# Nanobody substitutions against a Labrenzia AHH domain-containing protein

The target is an AHH domain-containing protein from unclassified Labrenzia, possibly just one domain of it.

Target sequence: MHHVCTNKCDIGTGKTPAWTPRFKKIFDNAGLNIDSEINKIAIPGHRGPHPQAYHQYVYGSLNDDVLGLTPSRPNYTMEIKNTLSRIKSEAIIPGSQVNRWLTGQ

Starting nanobody, numbered sequentially: QVQLVESGGGLVQAGGSLRLSCAASRSISSIDSWGWYRQAPGKQRELVADITEKGGTDYADSVKGRFTIARDNAKNTAYLQMNSLKPEDTAVYYCNAISFSAPDSNLWGQGTQVTVSS

Predicted structure:
Amino acid sequence: MHHVCTNKCDIGTGKTPAWTPRFKKIFDNAGLNIDSEINKIAIPGHRGPHPQAYHQYVYGSLNDDVLGLTPSRPNYTMEIKNTLSRIKSEAIIPGSQVNRWLTGQ
Amino acid sequence: QVQLVESGGGLVQAGGSLRLSCAASRSISSIDSWGWYRQAPGKQRELVADITEKGGTDYADSVKGRFTIARDNAKNTAYLQMNSLKPEDTAVYYCNAISFSAPDSNLWGQGTQVTVSS
């Protein structure tokens, strides 16, 4: 099982920026734990670490989908869950961009 | 092939303002995200601000209310307006552009120095 929003990038390395603090902020706003099952997926052939483009895609999708919604309200939380489910659905499709990022292809 | 070129950096007194610009070396229509990062000596590169194609923004807590990111898709350019500058903002600022649809889609500029004197 692997996190959709990474919990393993608390501090950047050289040219690789930190991502986990940004994801934790979104999860806190939604009242969700970054280690919960909503944020986990199993993908055959999974390879880490993942490229910055993957993290940017996940972060941008979450941020965009709640644009205009008030944090800590039920509709904000529901949109975060919906976006995570959509990304998980993309991730299991062989050849999709998300799948390629997660499998090193 | 495509290069990002930053401009607008320099030396400024505390409380002053600067506007950074970043342009792609040729027109591209597929940039999904623009970002500004900074790196001070002895520190890790950190996000300053980024902006999505839909205009969603994120800012480091240390710059909220002082810095504004914008993008101009027609000019293939991103901007960072930096107001109320502090000595702690001194760093090399890097532009970043990401396209989700292209291989090798994560582009960085060479950086521009911003120095804020007290």

All structures and binding effects here are inferred by computation, not observed experimentally.

## Round 1: I98V and F100W

I98V with F100W in the binder is expected to lower affinity sharply. In the parent sequence, CDR3's I98 rests against target Q52, A53 and Q56, and F100 against target Q56, Y57 and W101. The variant has no reliable pose; valine may underfill its site, or tryptophan overfill its own.

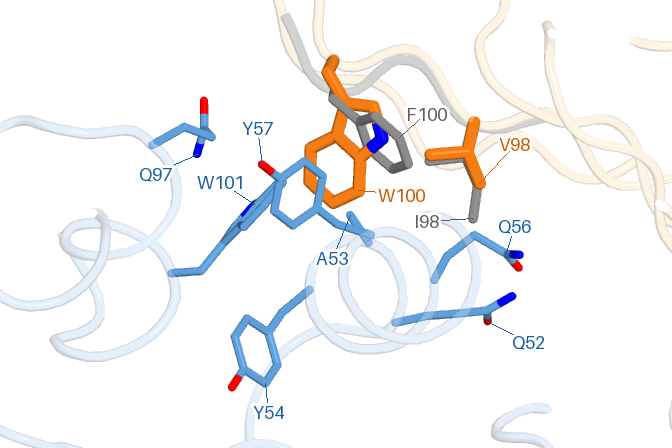
I98V and F100W overlaid on the parent pose near target Q56, Y57 and W101, with old side chains gray, new ones orange and target residues blue. Throughout, dashed lines are the polar contacts of just the one model drawn; the text goes by what most predictions agree on, which may be fewer bonds.

## Round 2: I98L and N106F

Computationally, the binder carrying I98L and N106F binds far less favorably than the parent sequence. No dependable pose emerges. Leucine moves the branch point at 98, while phenylalanine cannot keep CDR3 N106's hydrogen bond to target Q52; either could matter.

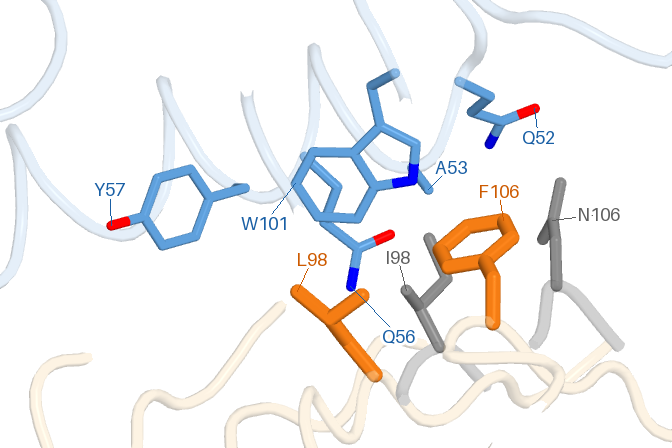
I98L and N106F beside target Q52, A53 and Q56.

## Round 3: T52D and D58K

T52D with D58K is predicted to weaken binding greatly. In CDR2, T52 hydrogen-bonds to target D64, and D58 forms a salt bridge with target R22 and a hydrogen bond with target Y59. The variant's placement is uncertain, but both substitutions would bring like charges together.

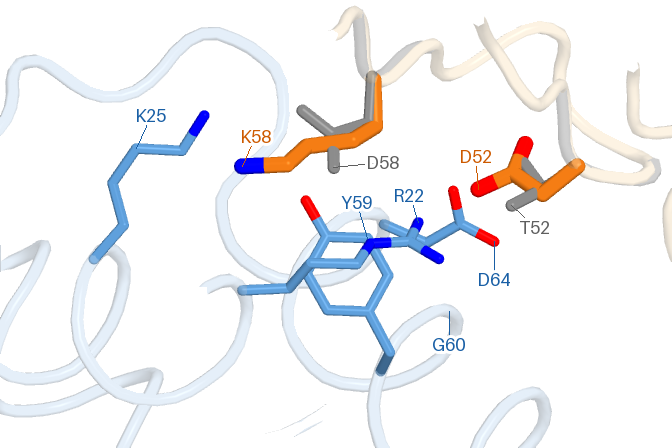
T52D and D58K overlaid on the parent pose near target R22, Y59 and D64.

## Round 4: D50L and D58W

D50L with D58W is expected to raise affinity, and this variant becomes the parent sequence. Both CDR2 aspartates give up salt bridges to target R22. L50 instead lies against target Q56 and Y59, while W58 touches target N63 and D64 and hydrogen-bonds to N63.

Elsewhere, binder Y37 gains hydrogen bonds to target Q52 and Q56, and binder D32 meets target Y57, though binder T57 loses its bond to target N63 and binder N96 its bond to target Q52. Covering this helix with larger, uncharged side chains seems worth more than the salt bridges, but neither substitution is tested alone.

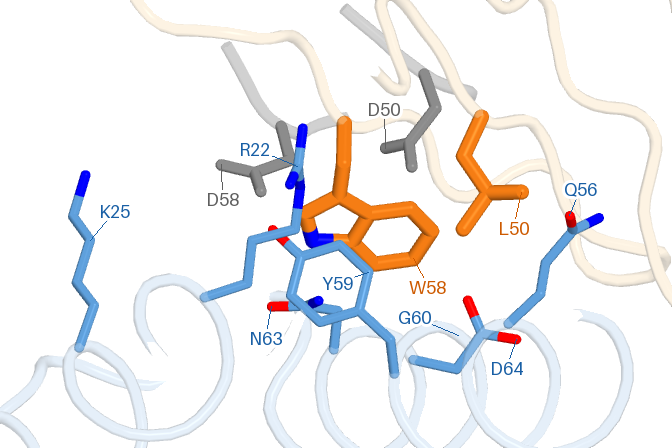
D50L and D58W near target R22, Q56, Y59, N63 and D64.

## Round 5: K54R and I98P

In the model, the binder with K54R and I98P binds much less favorably than the parent sequence. In CDR2, R54 keeps lysine's salt bridge to target D65 and adds a backbone hydrogen bond to target D64. P98 loses isoleucine's contact with target Y57, and binder N106 lets go of target Q52 and A53. Proline may be distorting CDR3, though its effect is not isolated.

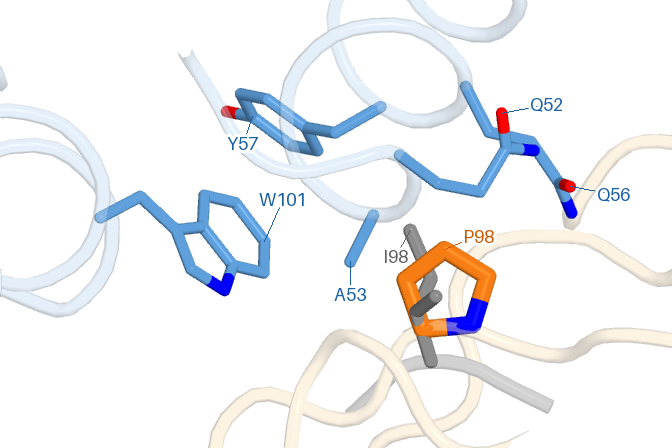
I98P beside target A53, Q56, Y57 and W101.

## Round 6: T52D and G56D

T52D with G56D severely weakens predicted binding, leaving no credible pose. Binder T52 sits against target G60 and D64, and CDR2's G56 only grazes target D64 and L67. Two new carboxylates near that aspartate probably repel it.

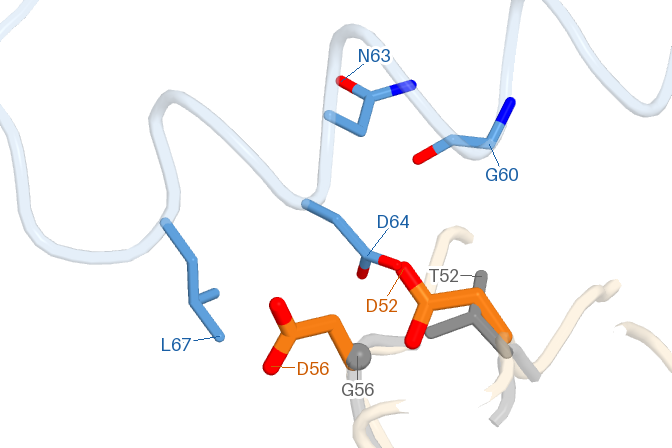
T52D and G56D overlaid on the parent pose near target G60, D64 and L67.

## Round 7: S33L and G35Y

S33L with G35Y in CDR1 is expected to lower affinity steeply. Binder S33 hydrogen-bonds to target Q56, which binder G35 just brushes. The variant cannot be placed reliably, perhaps because leucine removes that bond and tyrosine crowds the glutamine.

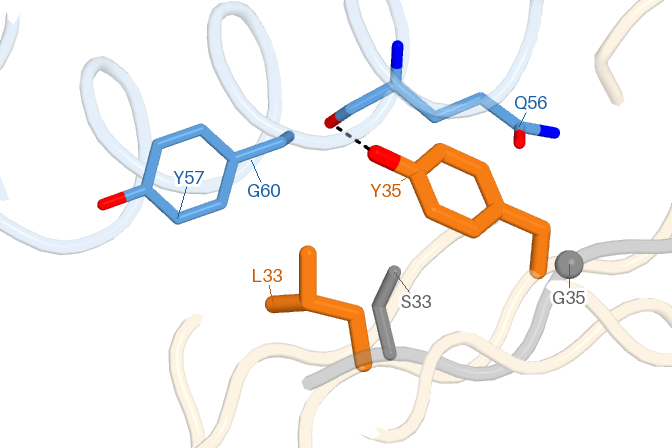
S33L and G35Y beside target Q56, Y57 and G60.

## Round 8: W58Y and S105M

Computationally, the binder carrying W58Y and S105M falls far below the parent sequence, with no trustworthy pose. Tyrosine may not reproduce W58's fit against target N63 and D64, and methionine adds bulk where CDR3's S105 meets target W101. The contacts do not settle which matters.

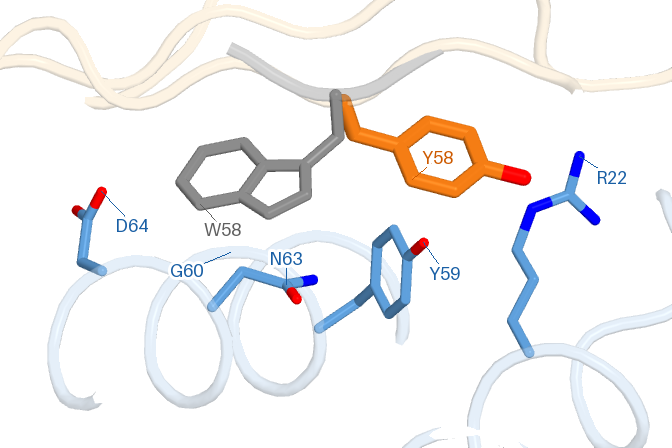
W58Y overlaid on the parent pose near target Y59, N63 and D64.

## Round 9: S99L and S105P

S99L with S105P is predicted to weaken binding. In CDR3, S99 skims target Q97 and W101, and the larger leucine skims only Q97. P105 trades serine's contact with target W101 for Q97, and binder I98 also loses W101. Reduced coverage of that tryptophan is a plausible cost.

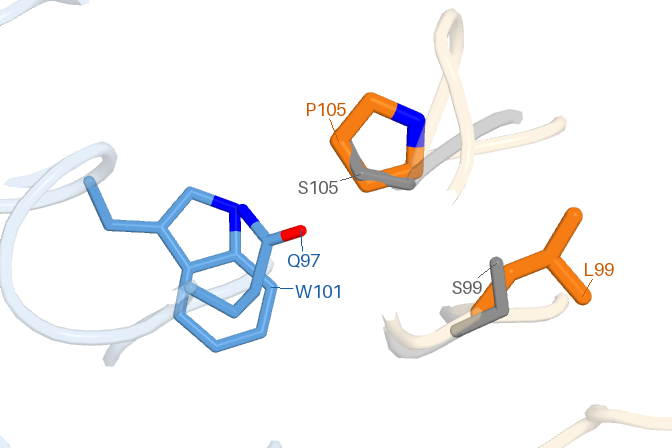
S99L and S105P beside target Q97 and W101.

## Round 10: S33D and N96S

S33D with N96S is expected to reduce affinity greatly, and gives no dependable pose. Binder S33 and CDR3's N96 both hydrogen-bond to target Q56. Aspartate brings a charge that is costly to bury, and serine at 96 may be too short to reach.

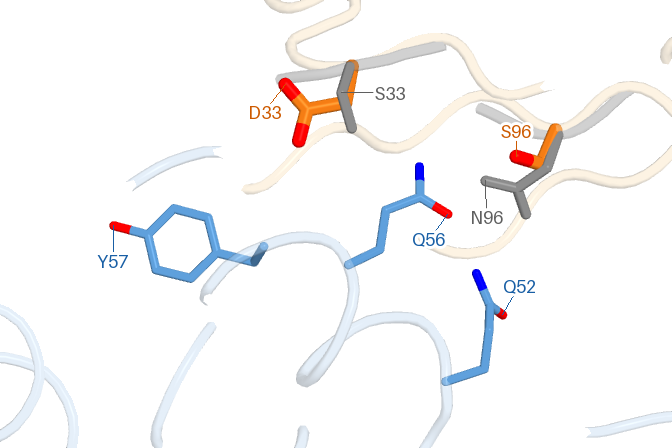
S33D and N96S overlaid on the parent pose near target Q52, Q56 and Y57.

## Round 11: G35S and N106R

The binder with G35S and N106R is modelled to bind far less favorably than the parent sequence. Its position is unresolved. Serine adds bulk near target Q56, and a long, charged arginine may not fit where binder N106 touches target A53 and hydrogen-bonds to Q52.

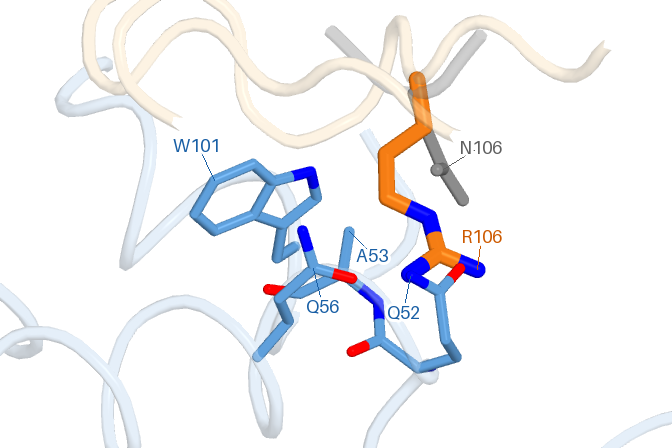
N106R overlaid on the parent pose near target Q52, A53 and W101.

## Round 12: S33N and N96S

S33N with N96S sharply weakens computed binding, again without a reliable pose. Asparagine is neutral, so charge at 33 cannot explain both this result and round 10. The shared N96S, or any enlargement of binder S33, may upset the hydrogen bonds to target Q56.

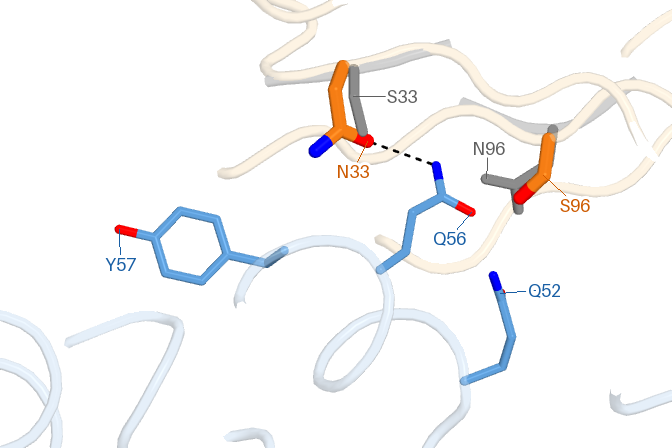
S33N and N96S beside target Q52, Q56 and Y57.

## Round 13: S33F and G56I

S33F with G56I in the binder is expected to lower affinity heavily. No convincing pose forms. Phenylalanine cannot keep serine's hydrogen bond to target Q56, and isoleucine may strain CDR2 where glycine passes target D64 and L67.

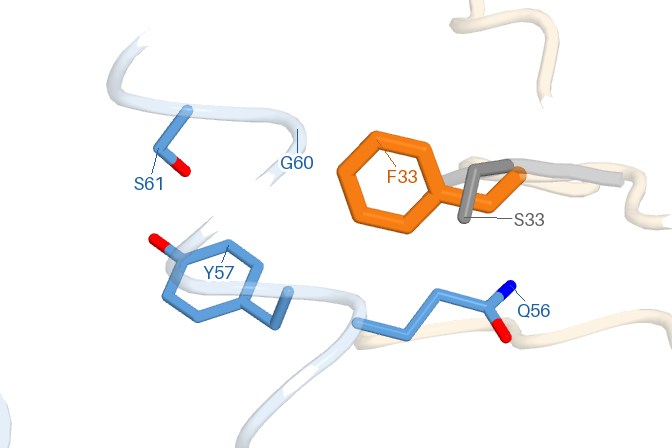
S33F overlaid on the parent pose near target Q56, Y57 and G60.

## Round 14: T52P and I98Y

Computationally, the binder carrying T52P and I98Y binds far worse than the parent sequence and cannot be placed with confidence. Proline lacks the hydroxyl that threonine offers target D64. Tyrosine may be too large for isoleucine's niche among target A53, Q56, Y57 and W101.

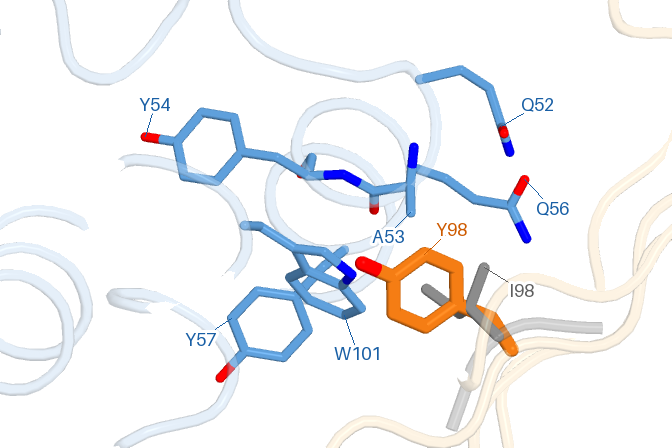
T52P and I98Y's site, shown as I98Y overlaid on the parent pose near target A53, Q56, Y57 and W101.

## Round 15: G35S and W58R

G35S with W58R is predicted to weaken binding drastically, with no credible pose. Arginine could in principle pair with target D64, but it lacks tryptophan's broad ring. G35S also appears in round 11, so crowding at target Q56 is an equally open explanation.

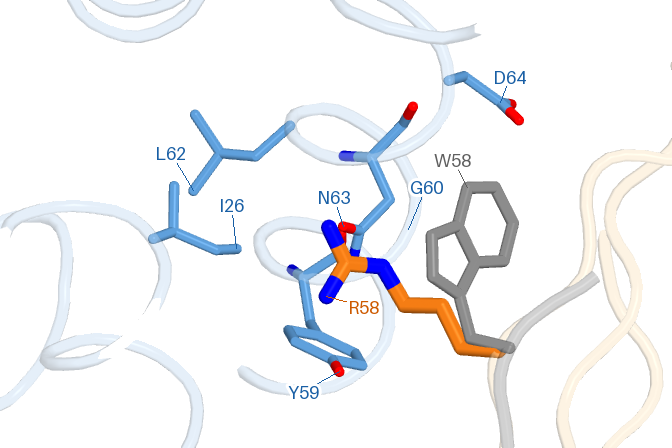
W58R overlaid on the parent pose near target Y59, N63 and D64.

## Round 16: L50F and F100M

L50F with F100M is expected to raise affinity, and both substitutions enter the parent sequence. F50 keeps leucine's contact with target Q56 and swaps target Y59 for G60, whose lack of a side chain may leave room for a ring. The flexible M100 retains phenylalanine's partners, target Y57, Q97 and W101.

The pose shifts too. Binder Y37 gives up target P17 and its hydrogen bond to Q52 but bonds to the target's A53 backbone. Binder E46 meets target K15, and binder E53 gains a backbone hydrogen bond to target D64. The gain cannot be assigned to either substitution alone.

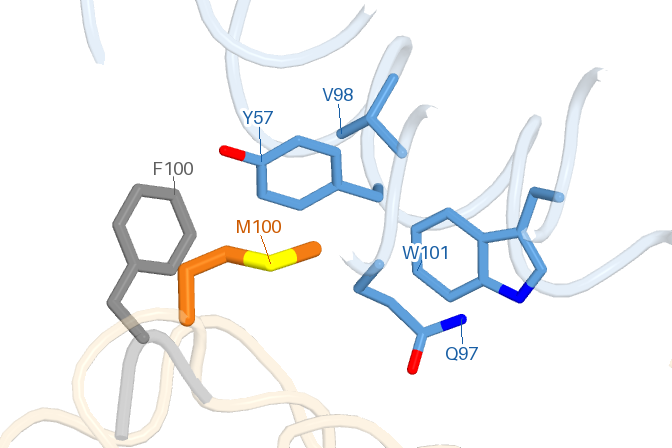
F100M beside target Y57, Q97, V98 and W101, with the previous binder overlaid on the new pose.

## Round 17: F50I and S105T

In the model, the binder with F50I and S105T binds much less favorably than the parent sequence. I50 touches target Q56 and Y59, as leucine does, leaving G60. T105 still touches target Q97 but loses serine's hydrogen bond to it. The pose moves, undoing round 16's new contacts for binder Y37, E46 and E53. This suggests the ring at 50 supports that pose, though S105T may share the blame.

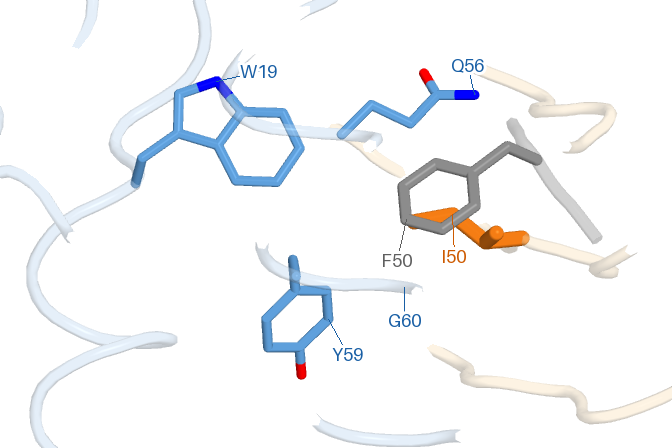
F50I beside target Q56, Y59 and G60.

## What this target wants from a binder

The best design is round 16's, carrying D50F, D58W and F100M relative to the start. It has a confidently modelled interface and is predicted to bind far better than the starting nanobody.

Final sequence: QVQLVESGGGLVQAGGSLRLSCAASRSISSIDSWGWYRQAPGKQRELVAFITEKGGTWYADSVKGRFTIARDNAKNTAYLQMNSLKPEDTAVYYCNAISMSAPDSNLWGQGTQVTVSS

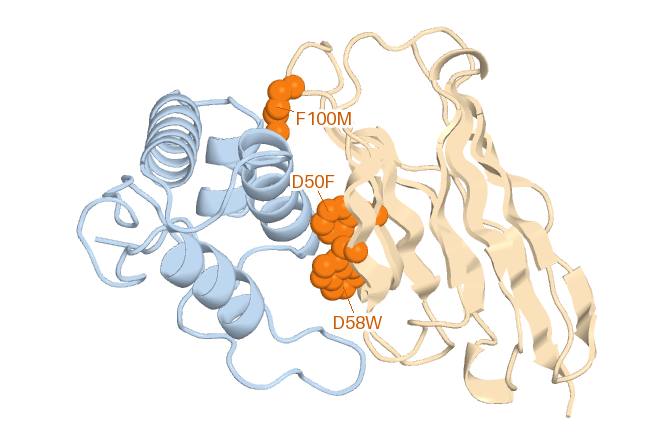
The final complex, with the target pale blue, the binder pale orange and side chains that differ from the start as orange spheres.

The predictions favor aromatic side chains over aspartates at binder positions 50 and 58. F50 covers target Q56 and G60, while W58 ends up against target P17, W19, R22 and Y59, with binder D61 supplying a salt bridge to R22. In CDR3, they favor isoleucine at 98 and a hydrophobic residue such as methionine at 100, both against target Y57 and W101.

They also favor keeping the binder's neutral hydrogen-bonding residues: S33, Y37 and N96 for target Q56, T52 for target D64, and S105 for target Q97. Things to avoid are acidic residues near target D64, added bulk at binder 33, 35, 56 or 106, and proline in the contacting loops. Since every substitution is tested in a pair, these preferences for individual positions remain inferences.